Edits to a minibinder against a ginger jacalin-type lectin domain

A tryptophan marks one end of the site, in a loop just beyond a target strand whose backbone is open to pairing. The target was the jacalin-type lectin domain-containing protein of Zingiber officinale, and the binder was a 70-residue minibinder. All structures and changes in binding described here were computed, and none was measured.

Target sequence: MYSSPMKDKRNGDFLVADVEVNECFTELYKSSEQNITLKVGPWGGNGQNFDIISDSQLITLVCVKSGDVVDYLEVSYSVGVNSVKSYPAGSNGGDSTKEIPLGQGEYINSISGSVINNYNGQTCITQLGFKTNRGNEYGPFGNNKGSVGTGFNIPFVDGRIVGFFGVSGKYINAIGVYAAPN

Starting binder: MTTKELVEAFKKLNRRIYIENHGEEAKGLIDVQYDEKEDILSIILPDFTIEVNPDNYLKNLPVIRELLAL

The predicted pose of the binder on its target:
Amino acid sequence: MYSSPMKDKRNGDFLVADVEVNECFTELYKSSEQNITLKVGPWGGNGQNFDIISDSQLITLVCVKSGDVVDYLEVSYSVGVNSVKSYPAGSNGGDSTKEIPLGQGEYINSISGSVINNYNGQTCITQLGFKTNRGNEYGPFGNNKGSVGTGFNIPFVDGRIVGFFGVSGKYINAIGVYAAPN
Amino acid sequence: MTTKELVEAFKKLNRRIYIENHGEEAKGLIDVQYDEKEDILSIILPDFTIEVNPDNYLKNLPVIRELLAL
């Protein structure tokens, strides 16, 4: 399926612009032993920054608390033989607690949700949902009063979600994802 | 290559991919910025931003292409 950008013309797989960028990156950067993630997003408003990611990138559980809006986000990671919980984003509000368990080899590959601009004077996430590579679907969580929001939906075909970032306070005001290539 | 040249190369690539998928020229809603302090490239799209360290760009190119096609 895939060709190197420097393959000859017989393969015809890459644009001239692809070659220019690949040559730029080869020249600018020597190898690094860093995590190979992207940040994608955010969607939402303003608040206190939160950042949820582990070097292991192995999510085992996502915990969401919600009501009219999304109040709380916590992620558990597998790190060696241990399970490690993130420091939670948001507050311990909302009447509904939902858990997204991920089995061995299962990962989240889609995030969706909605942003409302005036919930108690704040912009925040009113709906949140996920899909996995095994076809499991979770959510939408929140929006108990059916408020109108602005939707977002990011599917990944060749990637996976390995963490979350955004801003929060009493609610989750904005959310984005850390993504990694498969 | 300088940071300026890198940003211009990314603008060309991202604009080309966007046009390929949407059939029209991007109208100022696609930008590329580089934060030297944080060493972060930001690919700014109408509805969201992609942030990537430059040395991870090539490894993430398949995912970046998907996102530019949305």

At the start, the binder's third strand paired with the target through backbone hydrogen bonds, from binder T49 to target G41 and from binder E51 to target K39. Binder D47 made a backbone hydrogen bond to the tryptophan, W43, and binder F48 lay against target V40, G41, W43 and I154. The binder's third helix covered target I36, L38 and F156, while its first helix leaned on the target stretch from A17 to L28. Each trial edited the parent, meaning the best design so far.

Trial 1 made N60Y, which was predicted to leave a far poorer binder than the parent. In the third helix, binder N60 had hydrogen bonded to the backbone of target I36 and rested on L38. With tyrosine, no reliable pose was found. The large, rigid ring may not have fitted so close to the target backbone. The edit was dropped.

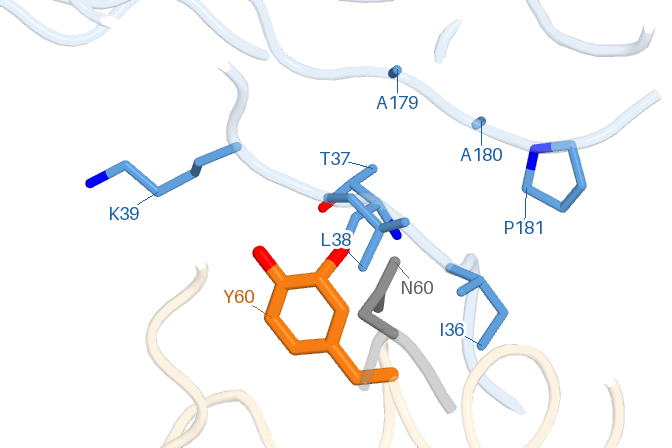
N60Y near target I36, T37, L38 and P181, with the old side chain gray, the new one orange and target residues blue. These views use one predicted model apiece and draw its polar contacts as dashes; the description keeps to bonds found in a majority of the models.

Trial 2 made L13D, and the predicted verdict was improved binding. Binder L13, in the first helix, had lain against target A17 and V21, whereas the aspartate only grazed V16. Losing a hydrophobic contact does not explain a gain, though it suggested that this patch was dispensable. L13D was carried forward.

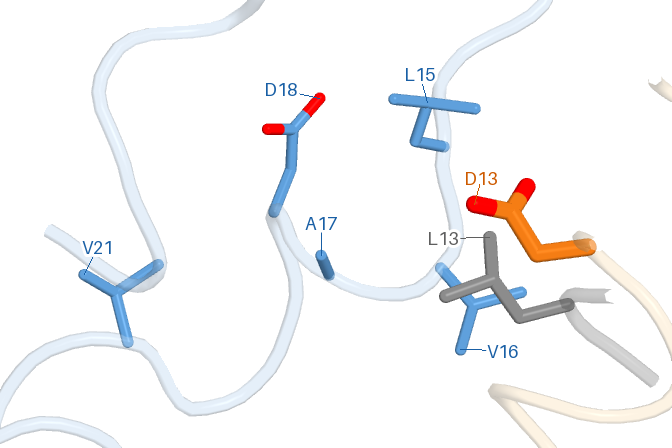
L13D near target V16, A17, D18 and V21.

Trial 3 combined N60V and E66F, and the variant was expected to bind far less tightly than the parent. Binder N60 had bonded to the target I36 backbone and touched L38 and P181. Binder E66, further along the same helix, had hydrogen bonded to the backbone of target V157 and D158, despite the nearby negative charge of D158. Neither new side chain could make such bonds, but the variant had no dependable pose and the loss could not be assigned to either edit. Both were dropped.

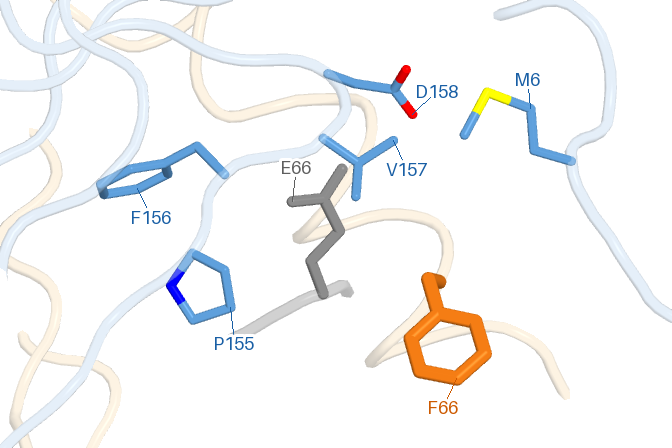
E66F, laid onto the parent's pose, near target F156, V157 and D158.

Trial 4 made D13E and N60L, and predicted affinity improved over the parent. Binder position 13 went from a glancing contact with target V16 to no lasting contact. At binder position 60, leucine gave up the hydrogen bond but lay against target I36, T37, L38 and P181. The pose shifted, bringing binder P62 onto target D158 and binder E66 onto target F156. Leucine plausibly suited this largely nonpolar hollow, although its effect was not separated from that of D13E. Both edits were carried forward.

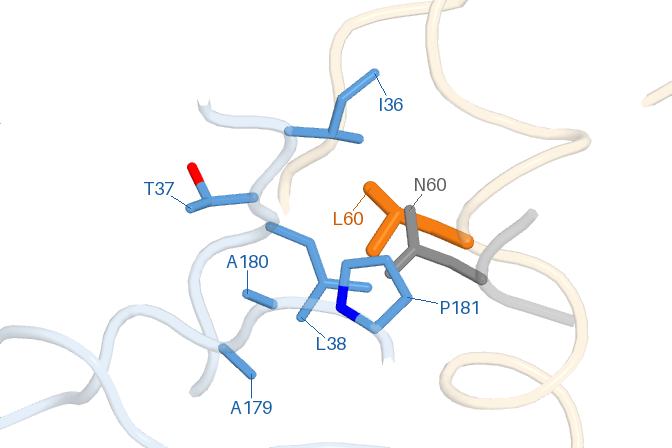
N60L near target I36, T37, L38 and P181.

Trial 5 carried I50E and R65Y, and computed affinity decreased sharply relative to the parent. Binder I50, on the pairing strand, had rested on target L38, while binder R65 in the third helix had no stable target contact in this parent. The variant could not be placed with confidence. Burying a carboxylate against a leucine is costly, which made I50E the likelier cause without proving it. Neither edit was kept.

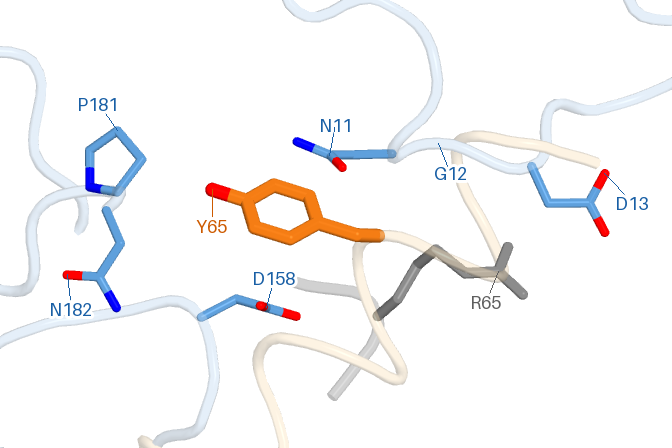
R65Y, laid onto the parent's pose, near target D13, D158 and P181.

Trial 6 made R16G and L61Y, which together were predicted to hinder binding severely. Binder position 16 in the first helix and position 61 in the third had no lasting target contact before or after, yet the pose moved. The contacts did not explain the loss. Glycine can loosen a helix and tyrosine can crowd its neighbours, so the binder's own fold may have suffered. The parent stood.

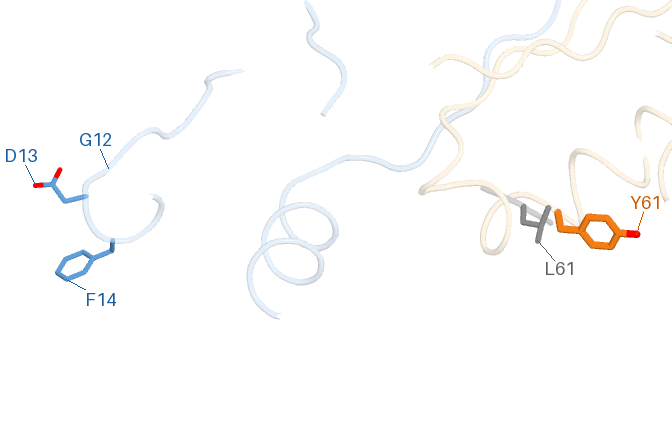
L61Y near target G12, D13 and F14.

Trial 7 made I17R and E66M, which were predicted to leave a much poorer binder. Binder I17, in the first helix, had not engaged the target. Binder E66 had touched target F156 and V157 and bonded to the backbone of V157 and D158. No reliable pose remained. Methionine removed the repulsion from D158 but also the polar end of the side chain, and arginine may have disturbed the binder's internal packing. The two effects could not be separated, and both edits were dropped.

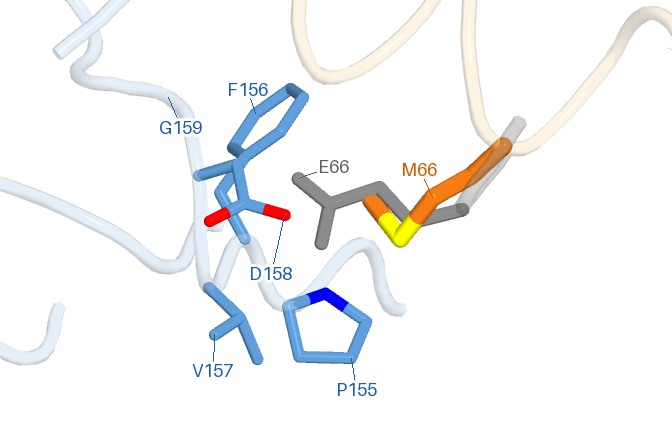
E66M, laid onto the parent's pose, near target F156, V157 and D158.

Trial 8 made D55G, and the predicted verdict was steady binding. Binder D55, near the start of the third helix, had no persistent contact, and glycine only brushed target Y29 and S32. In a shifted pose, binder L6 met target F25 and Y29, and binder F10 met target F25. These hydrophobic contacts from the first helix brought no evident benefit, and the edit was not kept.

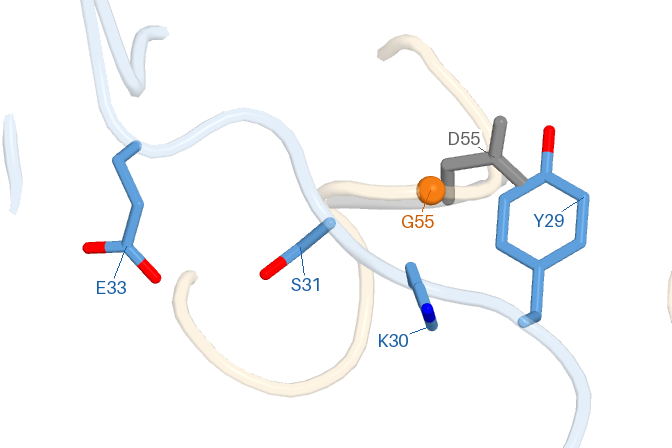
D55G near target Y29, K30, S31 and E33.

Trial 9 combined R16K and R65E, and the variant was expected to bind about as tightly as the parent. Neither binder position held a target contact before or after, although the pose shifted and binder V63 reached target D158. Lysine preserved the charge at position 16 while glutamate reversed it at 65, so a positive charge at 65 seemed unnecessary. The parent was retained.

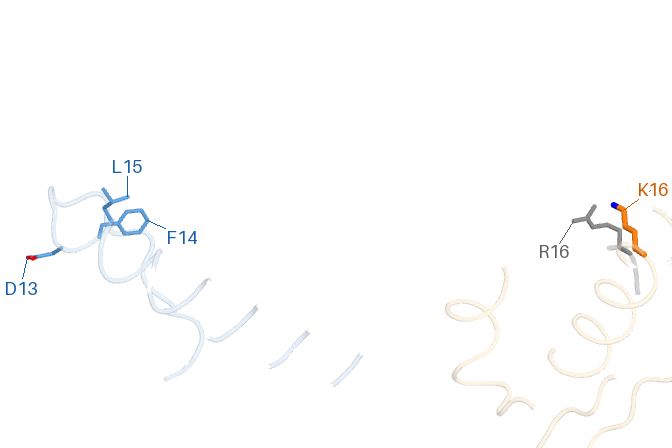
R16K near target D13, F14 and L15.

Trial 10 made F10P and D47K, and predicted affinity diminished greatly versus the parent. Binder position 10 had no stable target contact as either residue. In the binder's loop, K47 kept the backbone hydrogen bond that D47 had made to target W43. The pose shifted and binder V63 met target D158, none of which explained the loss. Proline within the first helix may have disrupted the fold, though the charge reversal could not be excluded. Both edits were dropped.

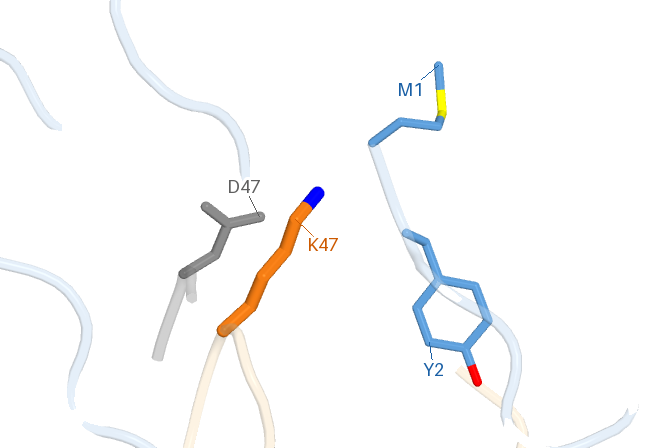
D47K near target M1 and Y2.

Trial 11 carried T3R and N14S, and computed affinity increased relative to the parent. Both positions lay in the binder's first helix, and neither had a lasting target contact before or after. The pose shifted, so the benefit may have been indirect, but the contacts offered no explanation and neither edit was tested alone. Both were carried forward.

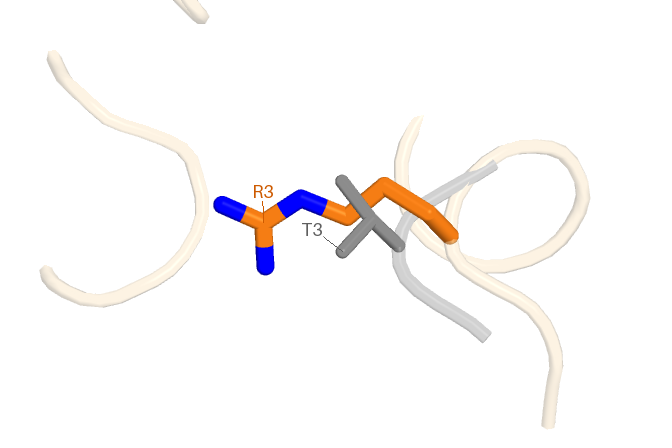
T3R, with no target residue close enough to be drawn.

Trial 12 made E51Y and E66D, a pair predicted to be binding-neutral. Binder Y51 kept the backbone pairing with target K39 and also lay against that residue. The shorter binder D66 lost its contacts with target F156 and V157 and the hydrogen bonds to the V157 and D158 backbone, while staying near the charge of D158. Binder L67 also lost target I154. Either the bonds from position 66 were dispensable or the tyrosine compensated for them. Neither edit was kept.

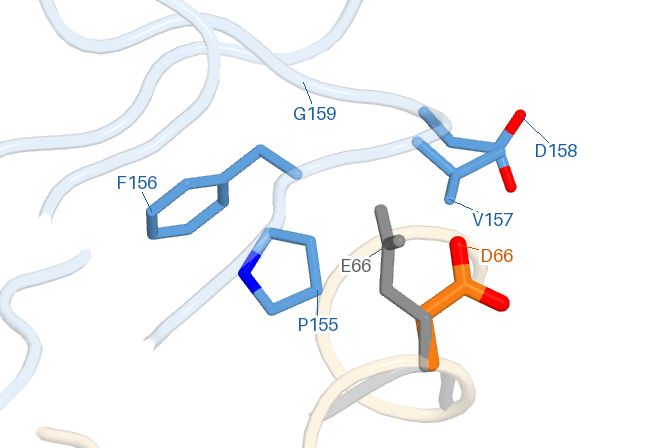
E66D near target F156, V157 and D158.

Trial 13 made K59V, which was predicted to leave binding essentially unchanged from the parent. Binder K59, in the third helix, had rested on target I36, and valine did the same. The contact apparently relied on the carbon atoms of the side chain and had no need of its charge. The parent stood.

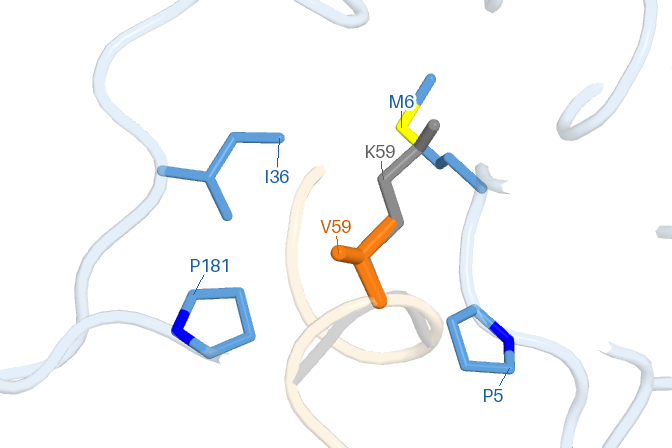
K59V, with the parent laid onto the new pose, near target I36 and P181.

Trial 14 made K59H and L67A, and the predicted verdict was that binding held steady. Binder H59 kept target I36 and added P181. Near the end of the third helix, binder L67 had covered target V40, I154 and F156, whereas alanine reached only V40. Binder L70 gained target W43, but binder D47 lost its bond to W43, binder F48 lost target I154, and binder I50 lost target L38. A smaller residue at 67 was therefore tolerated, at least alongside H59. The edits were not kept.

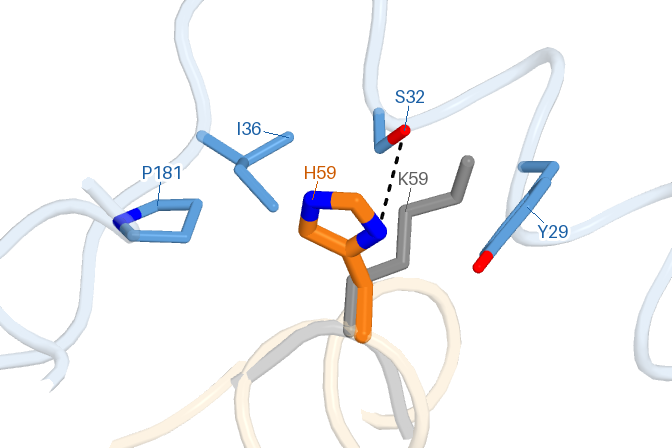
K59H, with the parent laid onto the new pose, near target S32, I36 and P181.

Trial 15 combined L67Y and L70M, and the variant was expected to bind far less tightly than the parent. Binder Y67 still touched target V40, I154 and F156. The binder's terminal L70 had lain on target I154 and P155, but methionine only grazed N153, and binder F48 lost I154 as well. The bulkier tyrosine may have pushed its neighbours off I154, or methionine may have fitted poorly. Both edits were dropped.

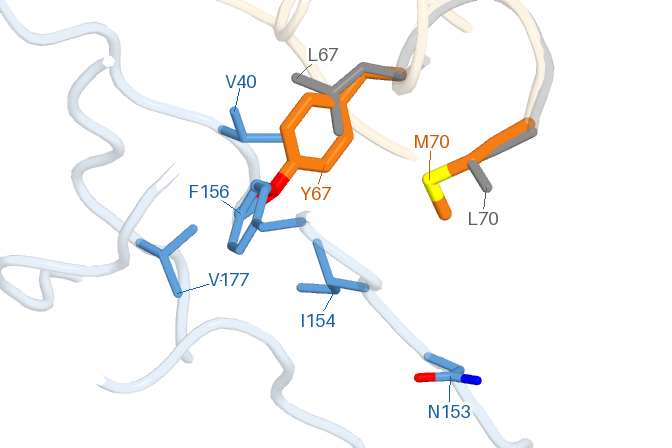
L67Y and L70M, with the parent laid onto the new pose, near target V40, N153, I154 and F156.

Trial 16 made K59Q and L60A, and predicted affinity was retained from the parent. Binder Q59 stayed on target I36. Binder L60 had contacted target I36, T37, L38, A180 and P181, while alanine only brushed L38 and P181. Binder I50 and I64 also lost target L38. That so much packing could go without a clear cost cautioned against treating leucine at 60 as essential. The parent was kept.

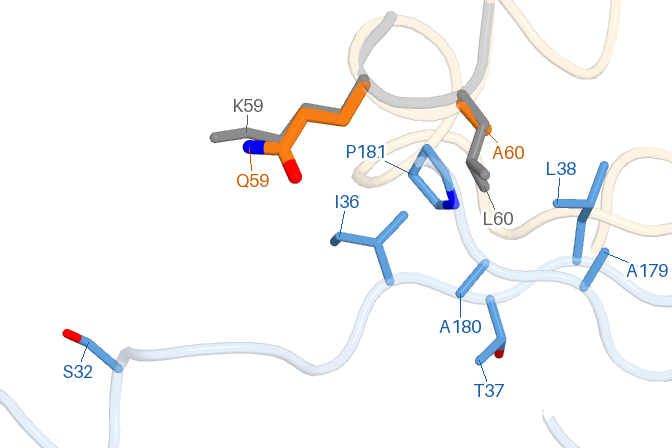
L60A and K59Q near target I36, T37, L38 and P181.

Trial 17 carried I50D and L60N, and computed affinity decreased steeply relative to the parent. Binder D50 left target L38 and only skimmed K39 and V40. Binder N60 restored the bond to the target I36 backbone but otherwise rested only on L38. Binder P62 lost target D158 and binder L67 lost target I154, while binder M1 and E5 met target F14 and binder E13 met target V16. Asparagine at 60 had supported earlier parents, so the acid at 50 was the stronger suspect, though it was not isolated. Both edits were dropped.

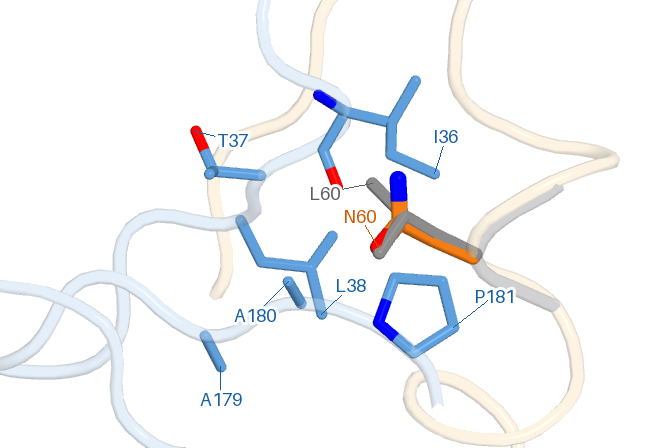
L60N, with the parent laid onto the new pose, near target I36, T37, L38 and P181.

The best design overall came from trial 11 and differed from the start by T3R, L13E, N14S and N60L. It was predicted to bind far better than the starting binder, with a confidently modelled interface.

Final binder: MTRKELVEAFKKESRRIYIENHGEEAKGLIDVQYDEKEDILSIILPDFTIEVNPDNYLKLLPVIRELLAL

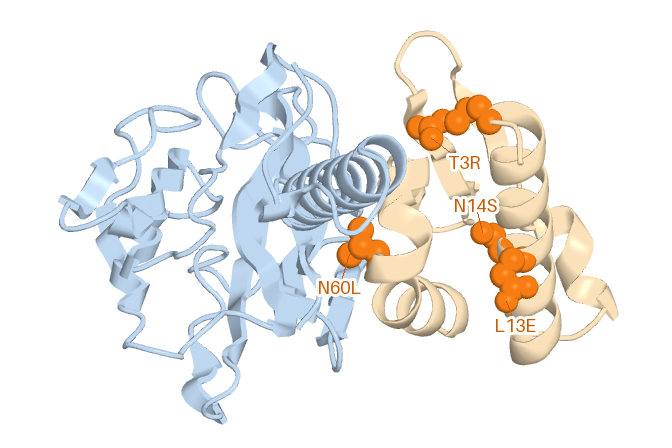
The whole final complex, with the target pale blue, the binder pale orange and the side chains that differ from the start as orange spheres.

Against this target, the predictions favored a binder strand paired with target K39 and G41 through the backbone of binder positions 51 and 49, with a helix alongside covering the nonpolar surface. Binder F48 supplied an aromatic ring for target V40, W43 and I154, and binder I50, V52, L60, V63 and I64 gathered aliphatic side chains around target L38. Most of these were never edited, so their roles rest on the modelled contacts. Binder position 60 favored leucine, tolerated alanine in a paired edit and did badly with tyrosine. Positions 67 and 70 favored keeping leucine against target I154, with a smaller residue at 67 looking safer than a larger one. Position 59 accepted varied side chains against target I36, and first-helix contacts with the target appeared unnecessary.

The predictions argued against an acid at binder position 50, a hydrophobic replacement for the acid at 66, and proline or glycine within the first helix. Each of those changes was tried only alongside another edit, so these warnings remain inferences.